# Side-chain preferences of a minibinder against a DUF302 protein

The target was a DUF302 domain-containing protein from Hyphomicrobiales, and the sequence used may represent a single domain of it. The site was a mostly helical surface, with a hydrophobic patch bordered by loops and charged side chains.

Target sequence: MFRALVATAAMIIMTVANQAAHAESPDLIVKESAVDFATTVRHLQAEIEKRGAKIVAIVDHAAAANASGFKLRPTTVLIFGNPILGTPLMEGRQTAGLDLPLRVLVWQDASNKVQIGYWPPSRIADTHGIENKRDIMDKMTTALNAITDAAAKR

Starting minibinder, 67 residues: PTFEEQLEEVAAQMTEEEAEALEEFLEEREEQFISAVDFFDTGDDRESSTRIALEASARIAAYELNQ

Predicted starting complex, target first:
């Protein structure tokens, strides 16, 4: 009786852990950068500005943590956009404002590798129920891919 | 298609009032419009990038007119 209960509990725990791992991985687009953290951030900013997008904010999470006395490896998000592109999306679904302007994250992982991550635009559309905007989502996807690929190169 | 041809195609789907609002919008926000095209243009898709930026602009201009 106890052995059957332990086996059932272990199966439930493994199922929960498997769901948590699945939820963390499949949707985020992640690329490794071939250059160091500071260079990757500068490259990203330059590529964004080259395409005429406005950097709305740069949030340096590690600097904020360190200022409060905590340790965090380099972690920075660039927030950027153009209201002409974002406004029609939010006109249809104002909750999309939680995910716009666009965001790209750069971090140095525990293996000292520099990573670039972002949500695919289709996930933003799906999350907020944005319909009939496939053309602009495809263009955003292509632009984000081009910007992040260029930023990751030597 | 040229920019003018694409603008005419987008405007043809609008009322005359809306098309006038779009024209005024583009004049007032030219830098933002060019930036939207440039954001999408990967080097050989400027026509489709222009069309999407025009459609986005038309939507905003029509919305502002109806406020």
């Amino acid at each position: 009786m106890f052995r059957a209960l332990v086996a059932t509990a272990a199966m439930i725990i493994m199922t929960v852990a498997n769901q948590a791992a699945h939820a963390e991985s499949p949707d985020l687009i992640v690329k490794e950068s071939a250059v160091d953290f500071a260079t990757t951030v500068r490259h990203l900013q330059a590529e964004i500005e080259k395409r005429g997008a406005k950097i709305v904010a740069i949030v340096d999470h590690a600097a904020a943590a360190n200022a409060s006395g905590f340790k965090l490896r380099p972690t920075t998000v660039l927030i950027f956009g153009n209201p002409i592109l974002g406004t029609p999306l939010m006109e249809g679904r104002q909750t999309a404002g939680l995910d716009l302007p666009l965001r790209v994250l750069v971090w140095q992982d525990a293996s000292n590798k520099v990573q670039i991550g972002y949500w695919p635009p289709s996930r933003i559309a799906d999350t907020h129920g944005i319909e009939n905007k496939r053309d602009i989502m495809d263009k955003m996807t292509t632009a984000l891919n081009a910007i992040t690929d260029a930023a990751a190169k030597r | 298609p040229t920019f003018e041809e694409q603008l005419e195609e987008v405007a043809a789907q609008m009322t005359e009032e809306e098309a006038e609002a779009l024209e005024e919008f583009l004049e007032e926000r030219e830098e933002q419009f060019i930036s939207a095209v440039d954001f999408f243009d990967t080097g050989d898709d400027r026509e489709s990038s222009t069309r999407i930026a025009l459609e986005a602009s038309a939507r905003i201009a029509a919305y502002e007119l109806n406020q």

The binder lay against this site with its second and third helices. Its F39 reached among target A53, F80, L85, L102, A143 and I147, while binder F25, A36, A56 and I60 gathered around target I84. On the polar side, binder D45, S48 and S49 engaged target K139.

All structures and outcomes here were computed rather than measured, by comparing predicted interfaces. Each variant was made from the best design so far, called the reference, and judged against it.

## F40Y

The F40Y variant was predicted to bind about as well as the starting design. In helix 2, F40 had packed against target L85, I136, K139 and M140. Tyrosine brought a hydroxyl to this largely nonpolar spot, but the variant could not be placed reliably, so its contacts remained uncertain. Phenylalanine stayed.

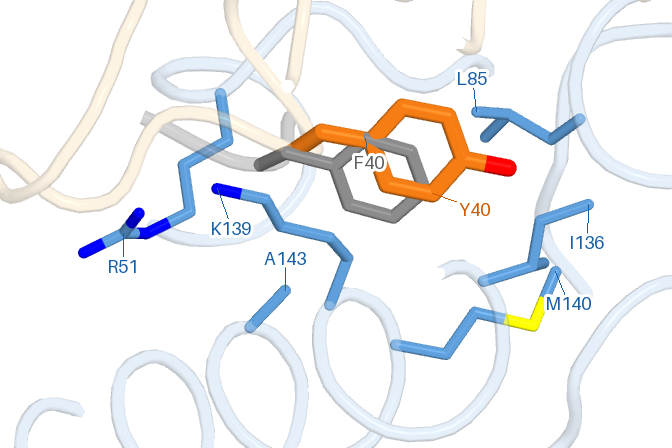
F40Y, with the old side chain in gray, the new one in orange, and target R51, L85, I136, K139, M140 and A143 in blue. Here and below, any dashes link polar atoms that lie close in one sampled model; some don't hold up in repeat predictions, and the text doesn't count them.

## Q32L

The Q32L mutation tightened the binder's predicted hold on the target. Q32, in helix 2, had made only a backbone hydrogen bond with target N82. Leucine kept that bond and added packing against N82 and I84, probably because a nonpolar side chain suited the edge of the hydrophobic patch better than an amide. This variant became the reference.

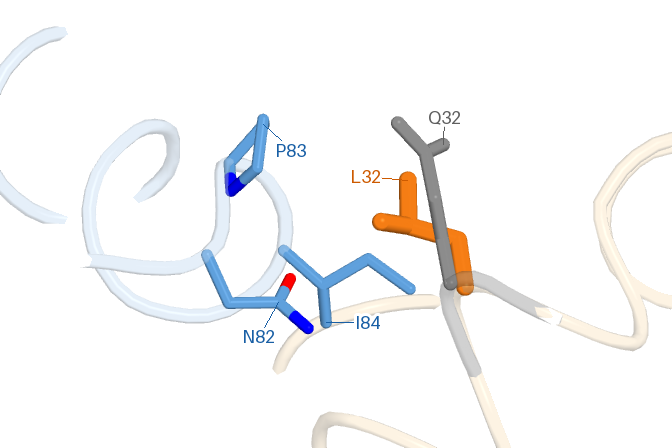
Q32L beside target N82, P83 and I84.

## I60K

Following I60K, the modelled complex showed severely impaired binding. I60, in helix 3, had covered target I84, T87 and P88, and the lysine variant had no dependable pose. The likely cost was putting a charge against a mostly nonpolar surface while giving up the branched side chain that fitted it. Isoleucine was retained.

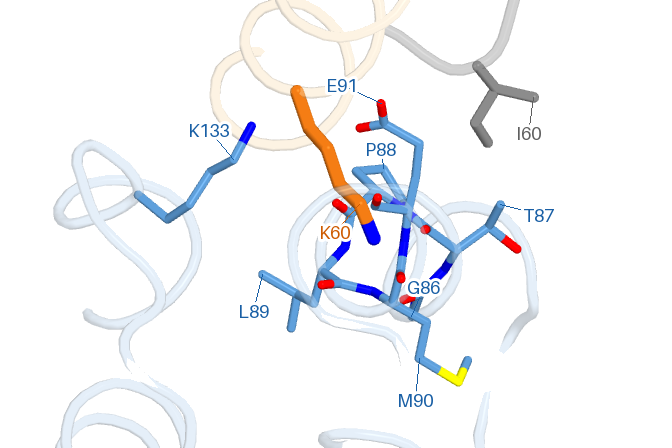
I60K laid onto the earlier design's pose, near target T87, P88, E91 and K133.

## F40D

Per the model, F40D probably lowered affinity by a large margin. The phenyl ring that had lain against target L85, I136, K139 and M140 gave way to a short carboxylate, and no reliable pose emerged. Even with K139 nearby, aspartate presumably could not repay the lost packing and the cost of shedding its water. It was not kept.

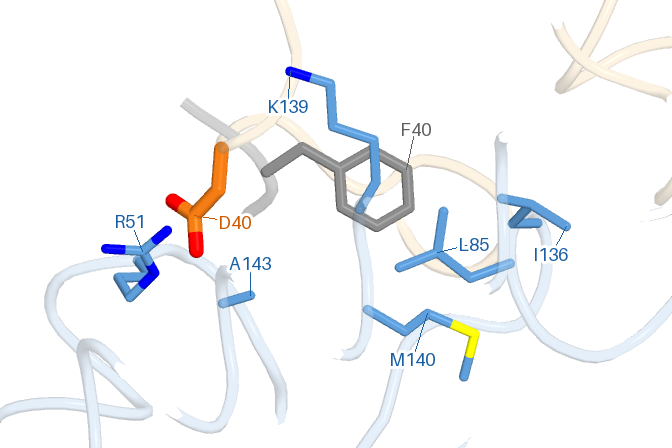
F40D superposed on the earlier design's pose, among target L85, I136, K139 and M140.

## I52Q

The I52Q variant was a weaker predicted binder than the reference. I52, in helix 3, had rested on target D135, I136 and K139. Glutamine still met D135 and K139, but exchanged the packing on I136 for a hydrogen bond to its backbone, and binder A36 lost contact with target L85. The polar bond appeared a poor substitute for nonpolar contact, and the reference stood.

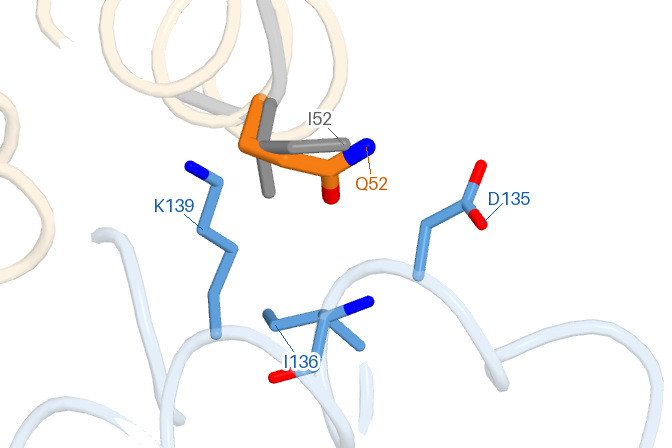
I52Q with target D135, I136 and K139.

## D38S

With D38S, the computed hold was neither tighter nor looser. This helix 2 position only grazed target R51, whether as aspartate or serine. The opposite charges had not formed a salt bridge, which may be why removing the acid mattered so little. D38 remained.

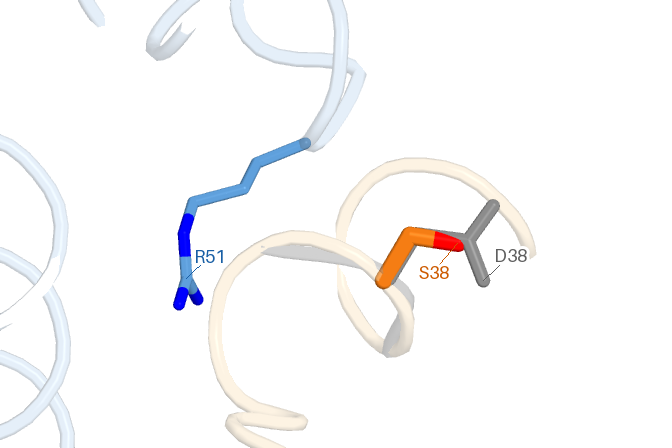
D38S near target R51.

## E55H

After E55H, predicted binding was essentially unchanged. E55, in helix 3, had sat close to another acid, target D135, whereas histidine made no persistent contact with the target. The apparent repulsion was probably mild, perhaps screened by water, and the mutation was not carried forward.

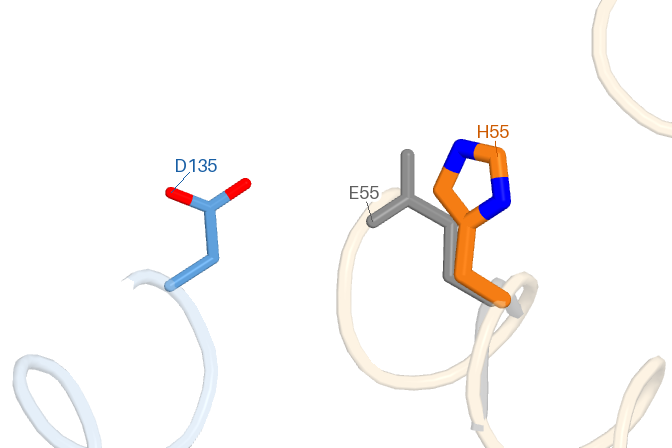
E55H near target D135.

## F33L

The model indicated that F33L probably reduced affinity. Both side chains at this helix 2 position merely brushed target I84, so direct contact did not explain the loss. Elsewhere, binder A56 came away from target I84, and binder R59 from target P88. The ring may have helped position helix 3 from within the binder, and it was retained.

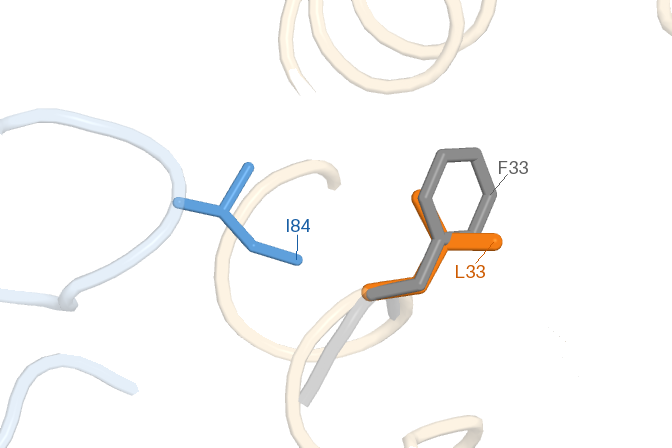
F33L beside target I84.

## I52V

The I52V variant was predicted to be a stronger binder than the reference. Valine, one carbon smaller, kept the packing on target D135, I136 and K139, although binder A36 lost target L85 and binder R59 lost target P88. These contacts did not account for the gain, though a compact branched residue may have fitted more easily. I52V joined Q32L in the reference.

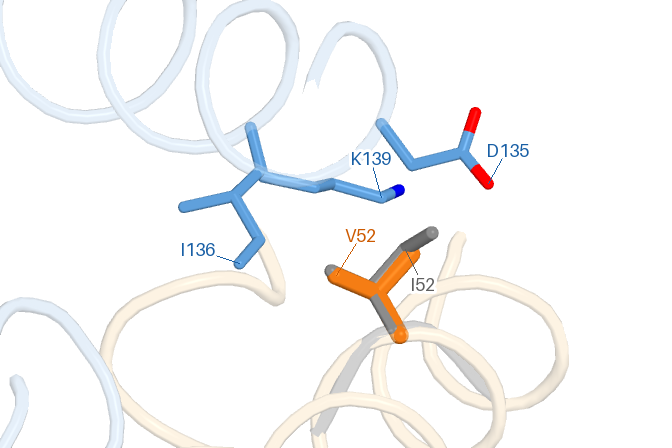
I52V against target D135, I136 and K139.

## V52F

The V52F mutation loosened the modelled hold. Phenylalanine touched target D135 and K139 but no longer packed on I136, and binder E55 ceased to lie close to D135. Glutamine had also lost the I136 packing, which suggested that this position needed the shape of a small aliphatic residue as well as its hydrophobicity. Valine stayed.

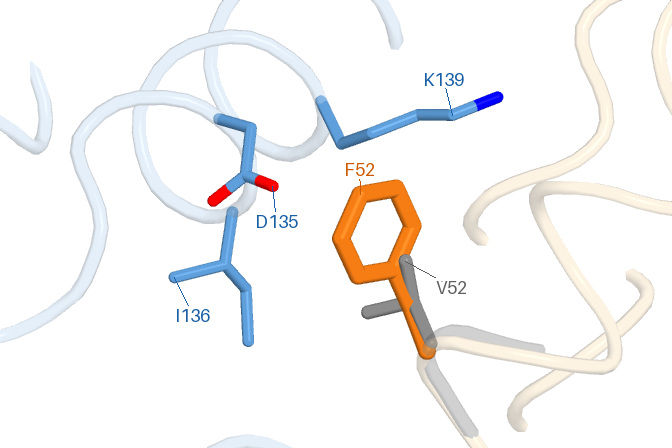
V52F with target D135, I136 and K139.

## F40Y on the Q32L/I52V background

Following F40Y in this background, the complex showed impaired binding in the prediction. By now F40 packed only on target L85 and K139, and tyrosine did the same, so the contacts offered no explanation. A poorly accommodated hydroxyl was possible, but any such cost depended on context, since the mutation had been neutral in the starting design. It was again left out.

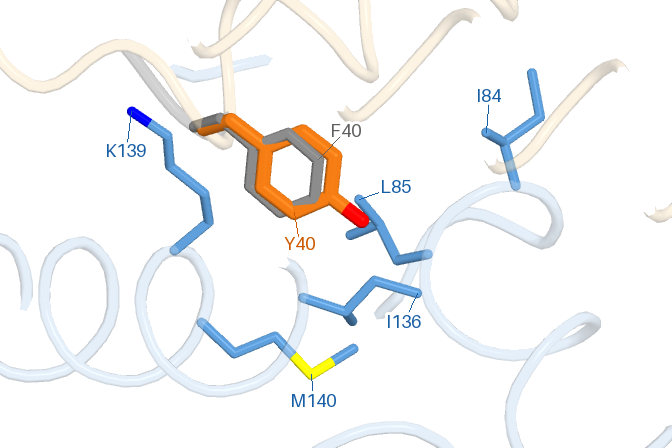
F40Y among target I84, L85, I136, K139 and M140.

## F40L

According to the model, F40L probably boosted affinity. Leucine held on to target L85 and K139 and also reached M140. Binder A36 and R59 regained their packing on target L85 and P88, respectively, while binder S49 lost its hydrogen bond to K139. A smaller, still hydrophobic side chain may have let both helices settle better. The reference became Q32L/F40L/I52V.

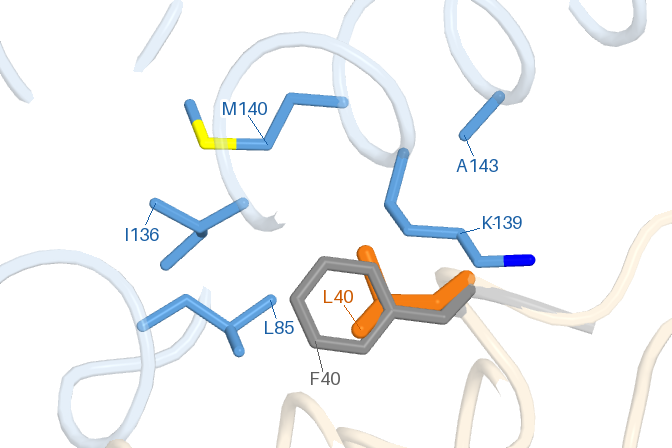
F40L among target L85, I136, K139, M140 and A143.

## S35G

The S35G variant was much like the reference in predicted binding. S35, in helix 2, had packed against target G52, while glycine only skimmed R51, G52 and N82. Binder S49 recovered its hydrogen bond to target K139, so small gains and losses may have cancelled. Serine was kept.

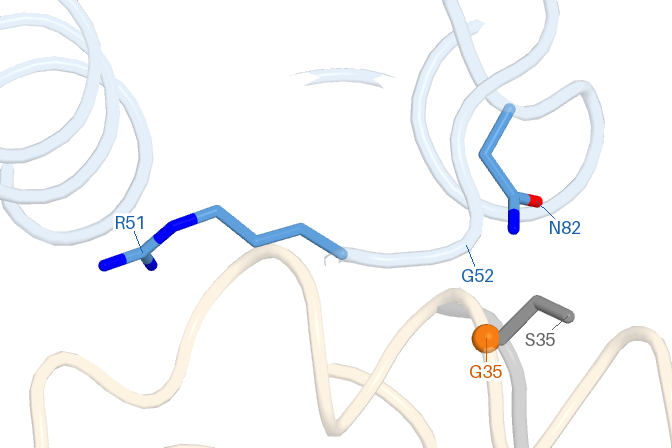
S35G near target R51, G52 and N82.

## A36E

With A36E, the predicted hold became far looser. The methyl group of A36, in helix 2, had sat directly against target I84 and L85, and the glutamate variant could not be positioned with confidence. A longer, charged side chain probably found neither room nor a polar partner there. Alanine remained.

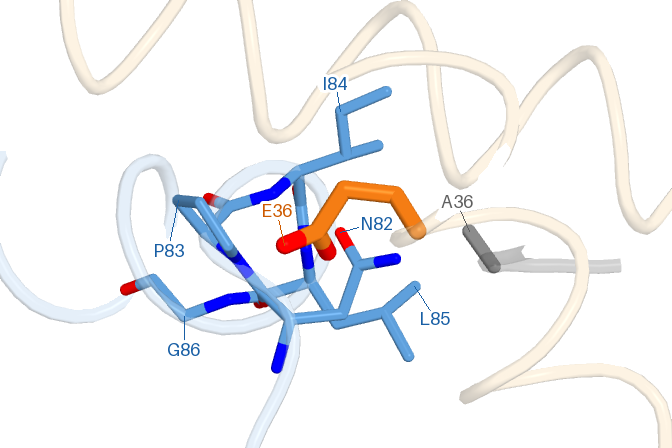
A36E laid onto the earlier design's pose, beside target N82, P83, I84, L85 and G86.

## Y63F

After Y63F, the modelled complex bound about as before. Either ring at this helix 3 position packed against target E91, suggesting that the contact relied on the aromatic surface and owed little to the hydroxyl. The reference kept its tyrosine.

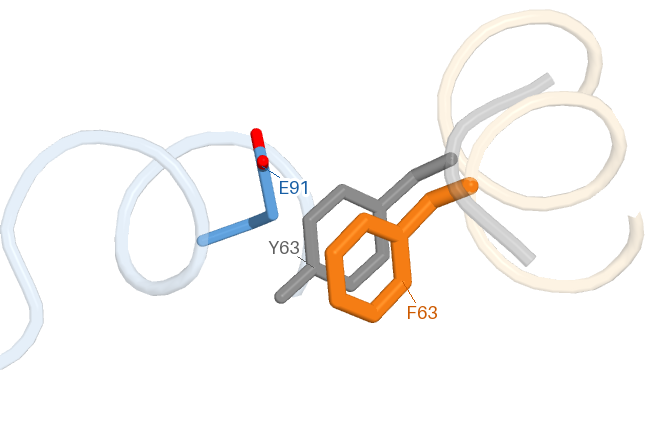
Y63F beside target E91.

## R59S

Per the model, R59S probably raised affinity. R59, in helix 3, had formed a salt bridge with target E91 in the starting design, but in the reference it only packed on P88 and lay near the like charge of target K133. Serine kept the P88 contact and hydrogen-bonded to E91, and binder S49 again bonded to target K139. Relief of repulsion and the added hydrogen bonds could each have contributed. R59S was carried forward.

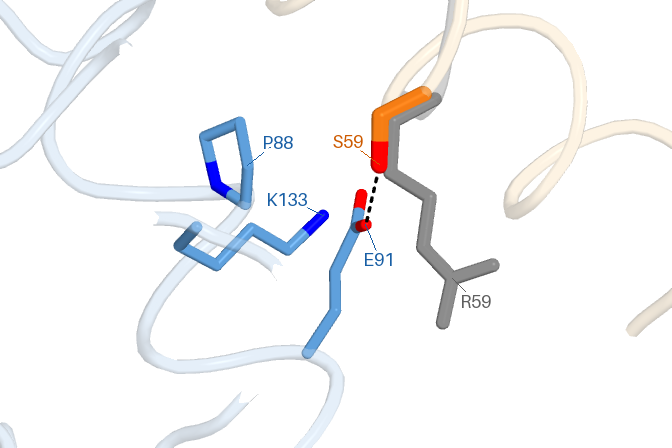
R59S with target P88, E91 and K133.

## S35G on the Q32L/F40L/I52V/R59S background

The S35G variant was again predicted to bind about as well as the reference. Packing on target G52 gave way to glancing contact with R51, G52 and N82, while binder L40 picked up target M140, a contact that had lapsed in the reference. Similar results in two backgrounds suggested that the serine side chain was dispensable, but it stayed.

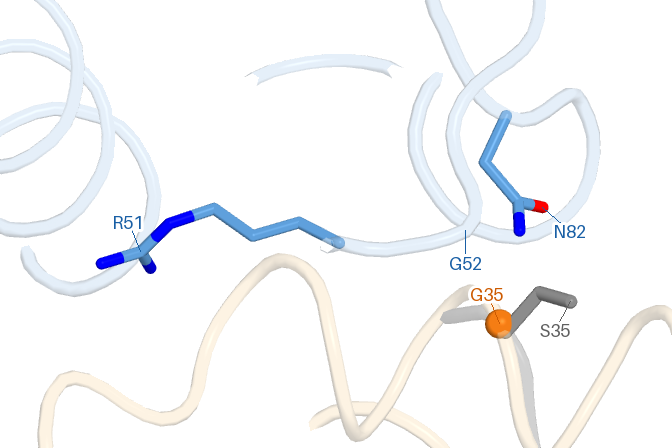
S35G alongside target R51, G52 and N82.

## A53T

The A53T mutation greatly loosened the computed hold. A53, in helix 3, had scarcely reached target I84. Threonine made no lasting target contact, and the binder shifted its pose. So slight a contact could hardly explain the loss, and the β-branched side chain more plausibly disturbed the packing of the binder's own helices. Alanine was retained.

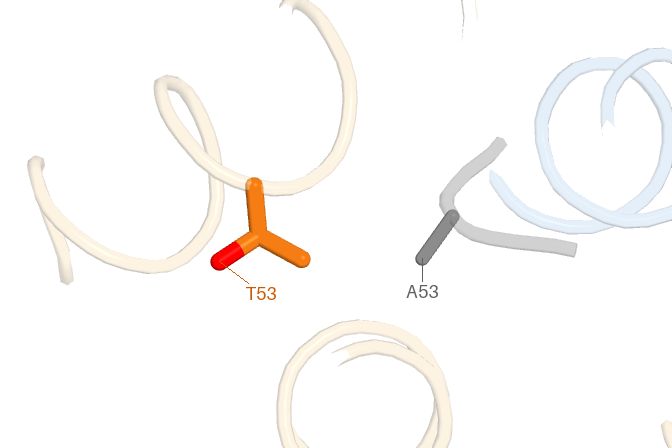
A53T, with the old binder laid onto the new pose and no target residue close enough to be drawn.

## R29N

Following R29N, predicted binding was about the same. Neither residue at this helix 2 position made steady contact with the target, which probably explained the indifference. The hydrogen bond from binder S49 to target K139 disappeared without evident cost, and the reference was unchanged.

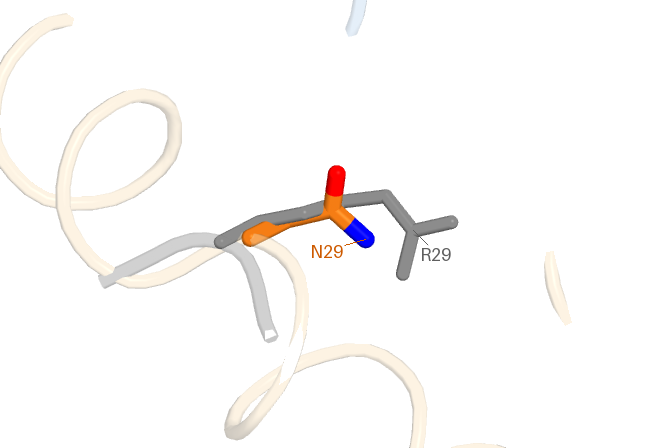
R29N, with no target residue near enough to be shown.

## The Q32L/F40L/I52V/R59S design

The best design overall carried Q32L/F40L/I52V/R59S. It was predicted to bind far better than the start, and its interface was modelled with confidence.

Final sequence: PTFEEQLEEVAAQMTEEEAEALEEFLEEREELFISAVDFLDTGDDRESSTRVALEASASIAAYELNQ

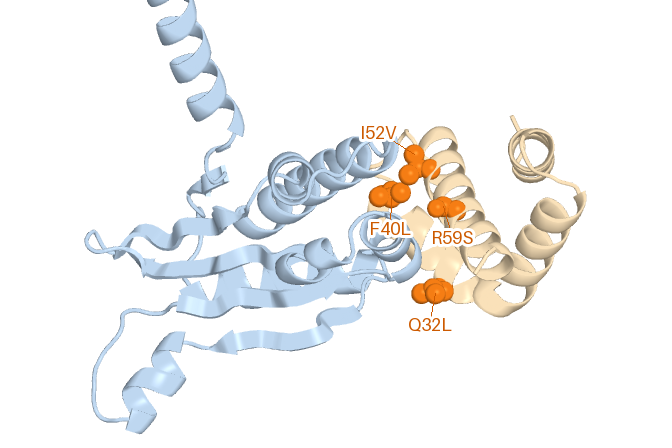
The whole final complex, with the target in pale blue, the binder in pale orange and the side chains that differ from the start as orange spheres.

## What this target wanted from a binder

The predictions favored closely fitted, nonpolar side chains over target I84 and L85: leucine at binder positions 32 and 40, alanine at 36 and isoleucine at 60. Against target I136 they preferred valine at binder position 52, ahead of isoleucine, with glutamine and phenylalanine both unfavorable. Binder F39 stayed in its hydrophobic pocket with backbone hydrogen bonding to target R51, and binder F25 and A56 stayed on I84, although none of these was varied.

At the rim, the predictions favored a small, neutral hydrogen-bonding residue over arginine at binder position 59, near target E91 and K133, and accepted either tyrosine or phenylalanine at 63. Binder D45, S48 and S49 supplied polar partners for target K139, but their importance went untested. The substitutions tried at binder positions 29, 35, 38 and 55 made little difference.

The changes most strongly disfavored were charges in the hydrophobic contact, at binder positions 36, 40 and 60, and threonine in place of A53. The predictions also favored keeping binder F33, which, like A53, hardly met the target but may have held the binding helices in place.